Mutating a nanobody against a RelE/ParE family toxin

The target is a RelE/ParE family toxin from a type II toxin-antitoxin system of Bacteroidota, possibly a single domain of the protein. The site spans several helices, strands and nearby loops.

Target sequence: MKVKIHPKALATIDAISDFVESKNTKGSGRRYAMRFKATILKLAIPNIDYPVCHHPTLAQFKYSCSHFNDWVIVFKVNQNKELVVYEIIHASLLG

Starting nanobody (VHH): EVQLLESGGGEVQPGGSLRLSCAASGFTLSDYTMSWYRQAPGKQREWVSTISHIGLIVYAESVKGRFTISRDNAKNTLYLQMSSLRAEDTAVYYCAASSAGLFQPLRHGPRAIDYWGQGTLVTVKP

A model of the two together, with the target as the first chain:
Amino acid sequence: MKVKIHPKALATIDAISDFVESKNTKGSGRRYAMRFKATILKLAIPNIDYPVCHHPTLAQFKYSCSHFNDWVIVFKVNQNKELVVYEIIHASLLG
Amino acid sequence: EVQLLESGGGEVQPGGSLRLSCAASGFTLSDYTMSWYRQAPGKQREWVSTISHIGLIVYAESVKGRFTISRDNAKNTLYLQMSSLRAEDTAVYYCAASSAGLFQPLRHGPRAIDYWGQGTLVTVKP
């Protein structure tokens, strides 16, 4: 199963990486981003049905959710059986 | 040329309602994270509400339940429906667009904004 990450979601991972780097040791941001992207790649499990998110707006548009630490990964599987990550949101913002 | 043009501001009694509009040109509004900010006299510009490119909506705690952000993609226009208005809502309201995802405008505030409108004044009478 192919995985695609929307440019806005990629930009968010980069911004999180920069924040982690600014608060921690050299290279920490890069390692955090690598773990984040690895988690996203592991979401792509063949022949699995992904339940929609509980959040009303995300459910309305049939988005699925997963987590990396306190970050919510918003994704769909498209018609070509590709997993596309559309947004990354801190869990505290989803209330 | 990118432009954001706010309208709909004016004077209103406490408890009243106003609807602000922000007409966007030079870009497709639904491709951006769109926000409303406001600035009261002598204060820093503060975040009010955001709608992300996937339609996720968030509000500042001070306006939650009273304000509603929405967009009309066919008209390339952002809206802010304000109700139960209070004196502390008096401010110049700004439409804002960011090419980043939702996290950056909420985390970094005005510094994460690519384009600003000129603002529209909302005055809630004492």
């Amino acid at each position: 199963m192919k995985v695609k990450i929307h440019p806005k979601a990629l930009a968010t991972i980069d911004a999180i990486s920069d924040f982690v780097e600014s608060k921690n040791t050299k290279g920490s941001g890069r390692r955090y981003a690598m773990r984040f992207k690895a988690t996203i790649l592991k979401l792509a499990i063949p022949n699995i049905d992904y339940p929609v998110c509980h959040h009303p707006t995300l459910a309305q548009f049939k988005y699925s959710c997963s987590h990396f630490n306190d970050w919510v990964i918003v994704f769909k599987v498209n018609q070509n059986k590709e997993l596309v990550v559309y947004e990354i949101i801190h869990a505290s913002l989803l209330g | 040329e990118v432009q954001l043009l706010e309208s709909g501001g004016g004077e209103v009694q406490p408890g009243g309602s106003l609807r602000l509009s922000c007409a966007a040109s030079g870009f497709t509004l639904s491709d951006y994270t769109m926000s409303w900010y406001r600035q009261a006299p002598g204060k820093q510009r503060e975040w009010v509400s955001t709608i992300s490119h996937i339609g996720l909506i968030v509000y500042a705690e001070s306006v939650k339940g009273r304000f509603t952000i929405s967009r009309d993609n066919a008209k390339n226009t952002l809206y802010l429906q304000m109700s139960s208005l209070r004196a502390e809502d008096t401010a110049v309201y700004y439409c804002a667009a960011s090419s980043a995802g939702l996290f950056q405008p909420l985390r970094h505030g005005p510094r994460a904004i690519d384009y600003w409108g000129q603002g529209t004044l909302v005055t809630v009478k004492p």

All structures and binding outcomes here are computed, and none has been checked by experiment. Numbering is sequential along each chain rather than by an antibody scheme. Mutations are always in the nanobody, and each mutant is built on and compared with the working design, the best so far.

The first mutant changes L to Y at position 56 in CDR2 and L to G at position 102 in CDR3. L56 rests against target I89 and L94, while L102 touches target I89 and makes a backbone hydrogen bond to target E87. The pair is predicted to be damaging and is dropped. No reliable pose emerges. Tyrosine may crowd the aliphatic patch, or glycine may loosen CDR3.

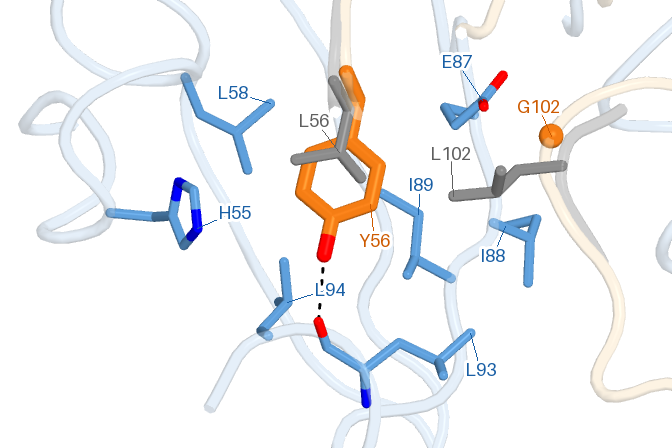
L to Y at position 56 and L to G at position 102 near target E87, I89 and L94, with old side chains gray, new ones orange and target residues blue. Each close-up shows one of several predicted models, with close polar atoms joined by dashes; a bond that most other predictions lack is treated as absent in the text.

Next is I to M at position 54, where the CDR2 isoleucine sits against target Y63, V74 and E87. The mutant underperforms in silico and cannot be placed with confidence. Both side chains are hydrophobic, so the compact, branched shape of isoleucine may be what suits this surface.

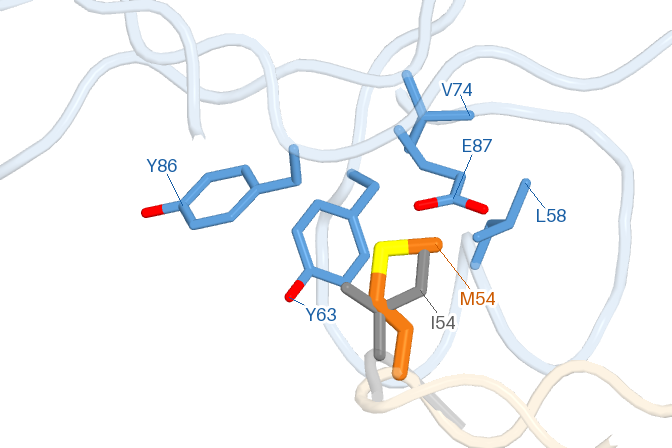
I to M at position 54, with target Y63, V74 and E87.

I to M at position 54 now comes with L to F at position 102, altering the residues that meet target Y63, V74, E87 and I89. This is a poorer predicted binder than the starting design, with an uncertain pose. Phenylalanine does not rescue the methionine, though its own effect is unknown.

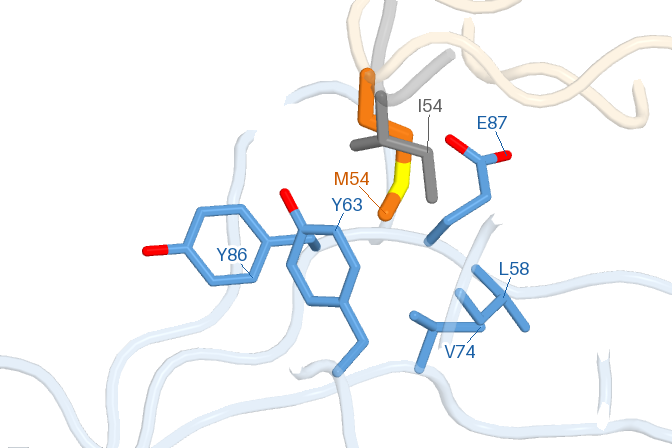
I to M at position 54, with target L58, Y63, V74 and Y86.

G to Y at position 55 adds a ring where CDR2 only grazes target T57. The mutation is predicted to destabilize the complex, and no dependable arrangement is found. There may be too little room, or the loop may need a backbone shape that glycine adopts most easily.

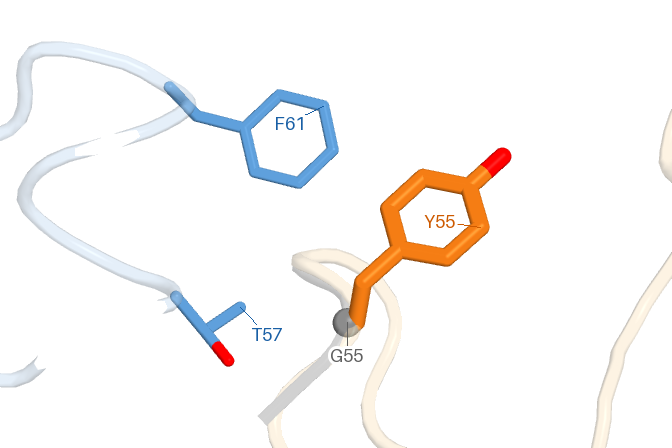
G to Y at position 55, with target T57 and F61.

G to A at position 55 adds a methyl group at the same spot beside target T57. It underperforms in silico, also without a settled pose. Since even alanine is unfavorable, the bulk of tyrosine is probably not the whole explanation, and a need for glycine's backbone freedom becomes more plausible.

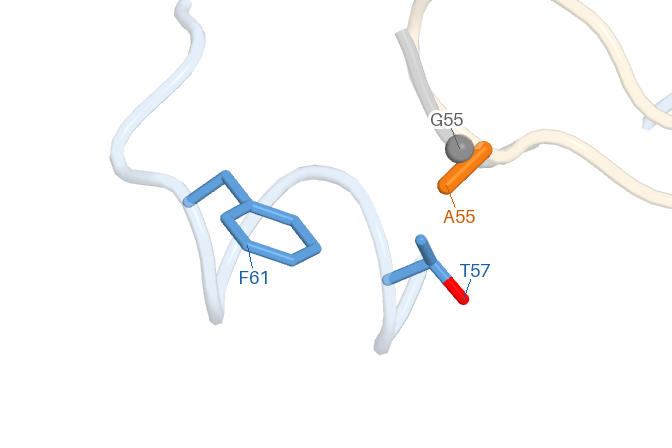
G to A at position 55, with target T57 and F61.

Another mutant combines D to E at position 31 in CDR1 with G to I at position 101 in CDR3. D31 makes a backbone hydrogen bond to target K8, and G101 lightly brushes target K8, T12 and E87. The combination is predicted to be damaging, so the starting sequence remains the working design. Its placement is unreliable. Isoleucine may crowd the target, but the longer acid could also contribute.

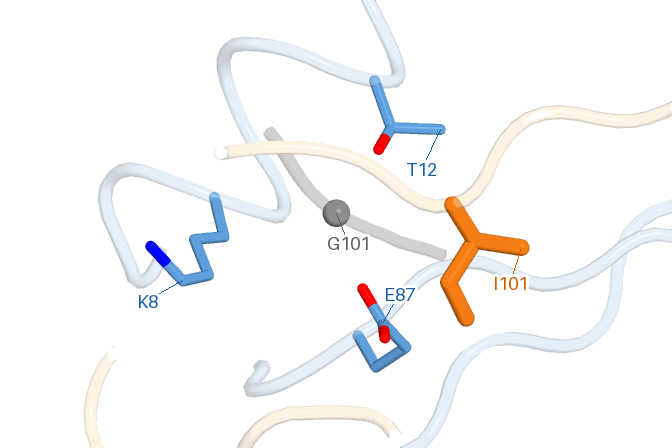
G to I at position 101, laid onto the earlier design's pose near target K8, T12 and E87.

H to F at position 53 is paired with F to Y at position 103. In CDR2, H53 leans on target K8 and hydrogen bonds to the backbone of target Y86. In CDR3, F103 lies against target T12, A15, I16 and W71. The mutant outperforms in silico and becomes the working design. F53 gives up the hydrogen bond and touches target H6 and K8, while Y103 keeps its predecessor's neighbors. Tyrosine's hydroxyl may suit a partly polar surface, but this comparison cannot divide the credit.

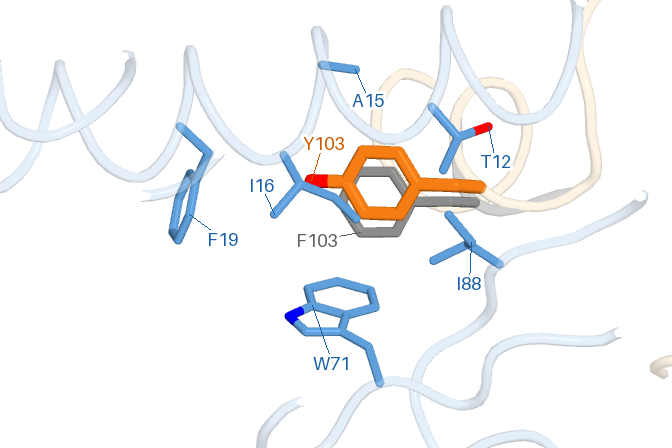
F to Y at position 103, with target T12, A15, I16 and W71.

V to T at position 58 swaps a methyl for a hydroxyl on a CDR2 residue in marginal contact with target L93. The result is a poorer predicted binder, and valine stays. Threonine makes the same faint contact, so the contacts do not explain the loss.

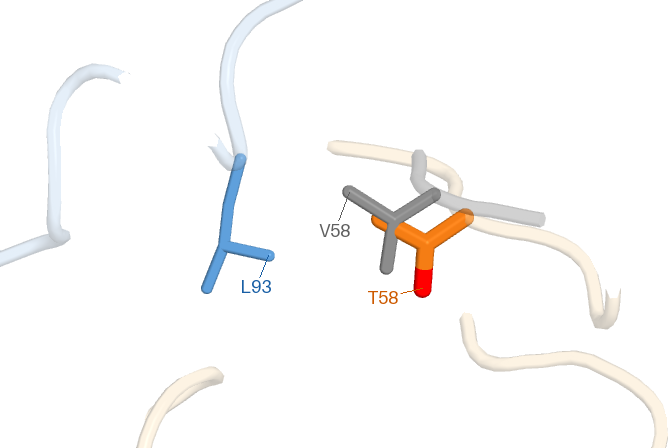
V to T at position 58, with target L93.

In CDR3, A to L at position 100 comes with P to A at position 105. A100 just reaches target K8, and P105 has no consistent partner on the target. The pair is predicted to be strongly advantageous, and both mutations are carried forward. Neither residue gains a contact, but others shift. Binder F53 now meets target E87, and binder Y103 trades target A15 and I16 for H90. Binder Q104 rests on target T12 in place of hydrogen bonding to it. The loop probably settles differently, through either mutation or both.

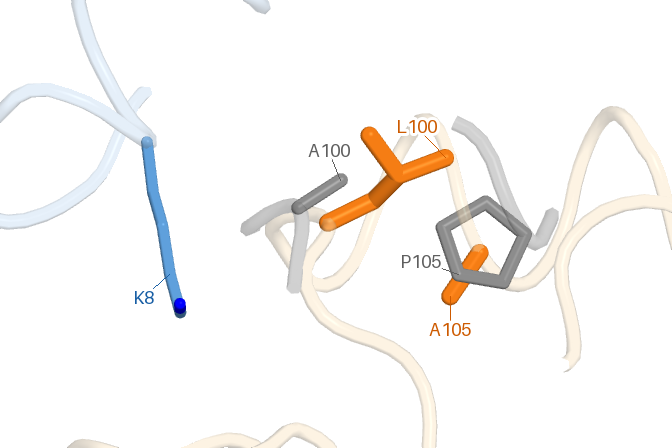
A to L at position 100 and P to A at position 105, with target K8.

The next mutant has I to H at position 54 and Y to F at position 103. I54 is lodged against target Y63, V74, Y86 and E87, and Y103 against target T12, W71 and H90. It underperforms badly in silico and is set aside, with no trustworthy pose. Polar histidine may fit poorly on a largely hydrophobic patch, and losing the tyrosine hydroxyl may also be costly.

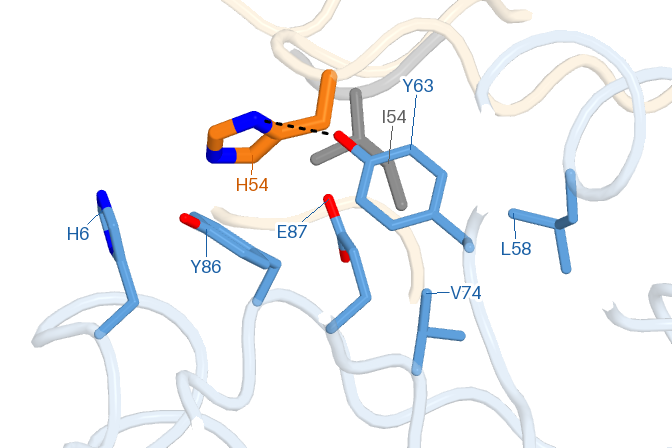
I to H at position 54, with target Y63, V74, Y86 and E87.

Q to L at position 104 replaces a CDR3 glutamine that hydrogen bonds to the backbone of target A11 and touches target T12 and A15. The mutation is predicted to stabilize the complex and enters the working design. Leucine covers target A11, T12 and A15, while binder Y103 exchanges target T12 for L93. This helix face presents mostly methyl groups, so nonpolar coverage is probably worth more than the lost hydrogen bond.

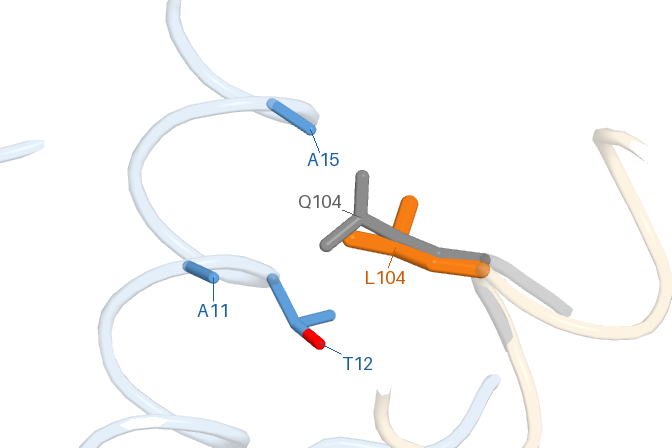
Q to L at position 104, with target A11, T12 and A15.

F to Y at position 53 is combined with G to H at position 101. F53 contacts target H6, K8, Y86 and E87, while G101 skims target K8 and E87. This is a far poorer predicted binder and is not kept. Its pose is unresolved. Both mutations add bulk near the same target residues, so crowding is a reasonable guess.

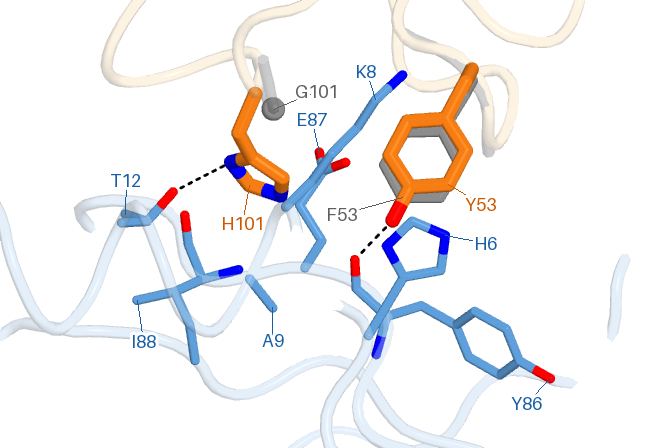
F to Y at position 53 and G to H at position 101, with target H6, K8, Y86 and E87.

G to T at position 101 changes only the glycine beside target K8 and E87. It is predicted to be severely damaging, and glycine stays. Threonine touches target K8 and hydrogen bonds to target T12, and binder L102 and R107 pick up target I89 and F19, respectively. However, binder F53 loses target Y86 and E87, and binder Y103 loses target L93. A side chain here seems to push the aromatic residues out of place, at a cost the new contacts do not repay.

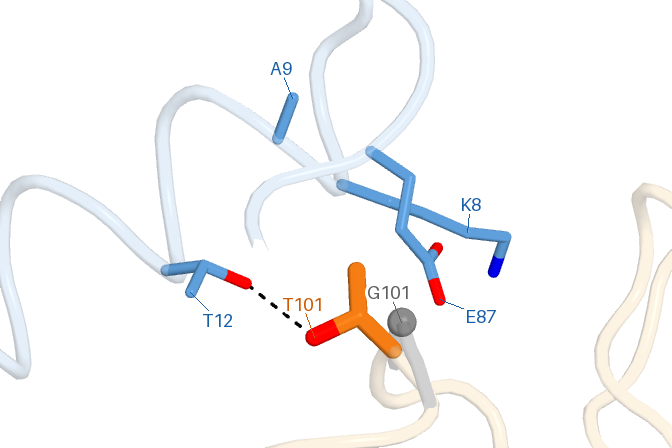
G to T at position 101, with target K8, T12 and E87.

F to H at position 53 restores the original ring where phenylalanine meets target H6, K8, Y86 and E87. The mutation is predicted to be tolerated, with little change, and the working design keeps F53. Histidine holds the same neighbors and regains its hydrogen bond to the backbone of target Y86. This hints that Y103 supplied the gain when it arrived with F53, although CDR3 has changed since then.

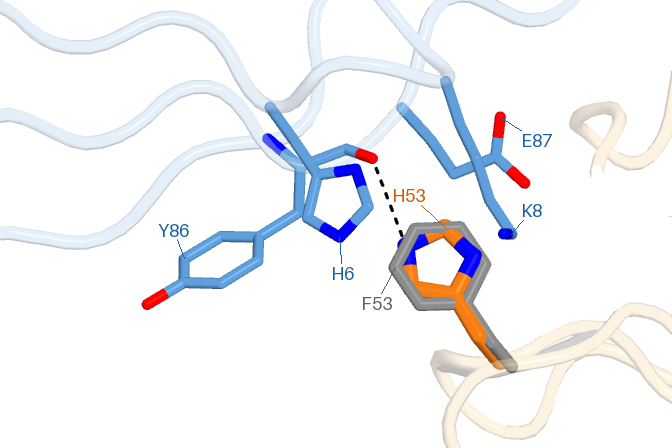
F to H at position 53, with target H6, K8, Y86 and E87.

L to I at position 56 comes with L to F at position 104. L56 nestles among target L58, I89 and L94, and L104 lies along target A11, T12 and A15. The pair is predicted to destabilize the complex greatly and is discarded. No convincing pose is found. Both positions remain hydrophobic, which suggests a problem of shape, from either the shifted branch or the larger ring.

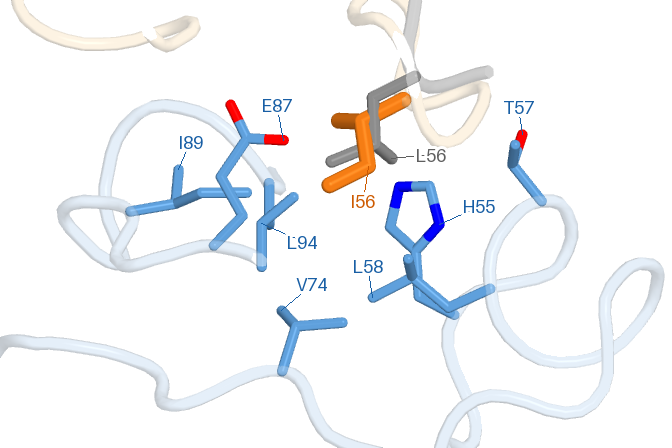
L to I at position 56, with target L58, I89 and L94.

F to Y at position 53 is now paired with S to G at position 99. F53 sits against target H6, K8, Y86 and E87, and S99 in CDR3 makes a backbone hydrogen bond to target K8. The mutant performs about the same in silico, leaving the working design unchanged. Tyrosine retains the ring contacts and bonds to the backbone of target Y86, while binder I54 loses target V74. Glycine keeps the bond to target K8, which needs no side chain on the binder. This tolerance points to H101 as the likelier problem in the earlier Y53 mutant.

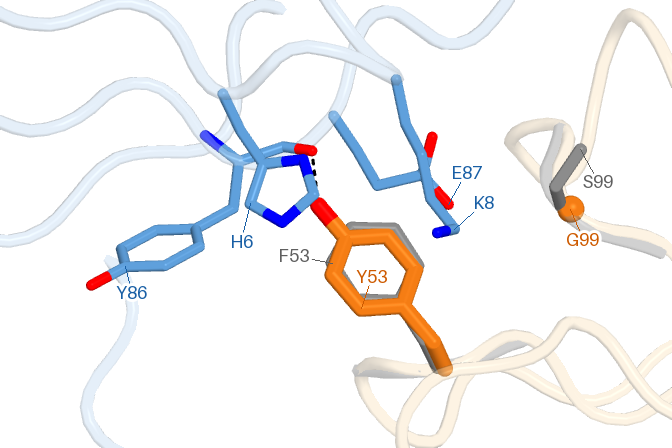
F to Y at position 53 and S to G at position 99, with target H6, K8, Y86 and E87.

G to H at position 101 is combined with L to R at position 102. G101 lies just within reach of target K8 and E87, and L102 makes a backbone hydrogen bond to the latter. The mutant underperforms by a wide margin in silico and yields no credible pose. Arginine could in principle pair with target E87, but any such benefit is outweighed. The result fits crowding at position 101, without clearing the arginine.

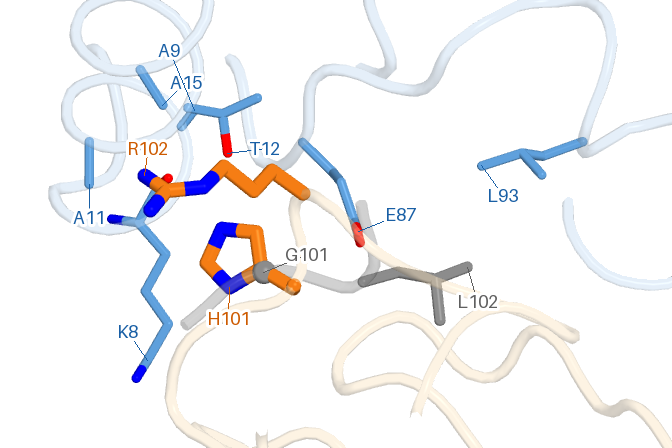
G to H at position 101 and L to R at position 102, with target K8, T12 and E87.

The best design carries H to F at position 53, A to L at position 100, F to Y at position 103, Q to L at position 104 and P to A at position 105. It is a far better predicted binder than the start, and its interface is modelled with confidence.

Final nanobody: EVQLLESGGGEVQPGGSLRLSCAASGFTLSDYTMSWYRQAPGKQREWVSTISFIGLIVYAESVKGRFTISRDNAKNTLYLQMSSLRAEDTAVYYCAASSLGLYLALRHGPRAIDYWGQGTLVTVKP

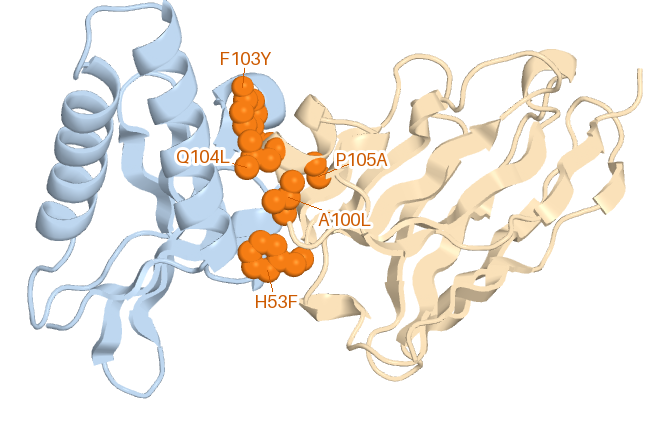
The final complex, with the target pale blue, the nanobody pale orange and side chains that differ from the start as orange spheres.

Against this target, the predictions favor closely fitted hydrophobic side chains supported by backbone hydrogen bonds. In CDR2, that means isoleucine at position 54 against target Y63, V74, Y86 and E87, and leucine at position 56 against target L58, I89 and L94, though position 56 is only changed in pairs. At position 53, phenylalanine, histidine and probably tyrosine serve about equally well beside target H6 and K8.

In CDR3, the predictions favor leucine at position 104 on the helix bearing target A11, T12 and A15, and probably tyrosine at position 103 against target W71, H90 and L93, with binder L106 also covering target L93. Binder L100 and A105 are favored as a pair despite little direct contact. Backbone hydrogen bonds tie binder positions 31 and 99 to target K8, and position 102 to target E87. The changes the predictions discourage are replacing glycine at position 55 or 101, putting threonine in place of valine at position 58, and treating hydrophobic side chains of different shapes as interchangeable.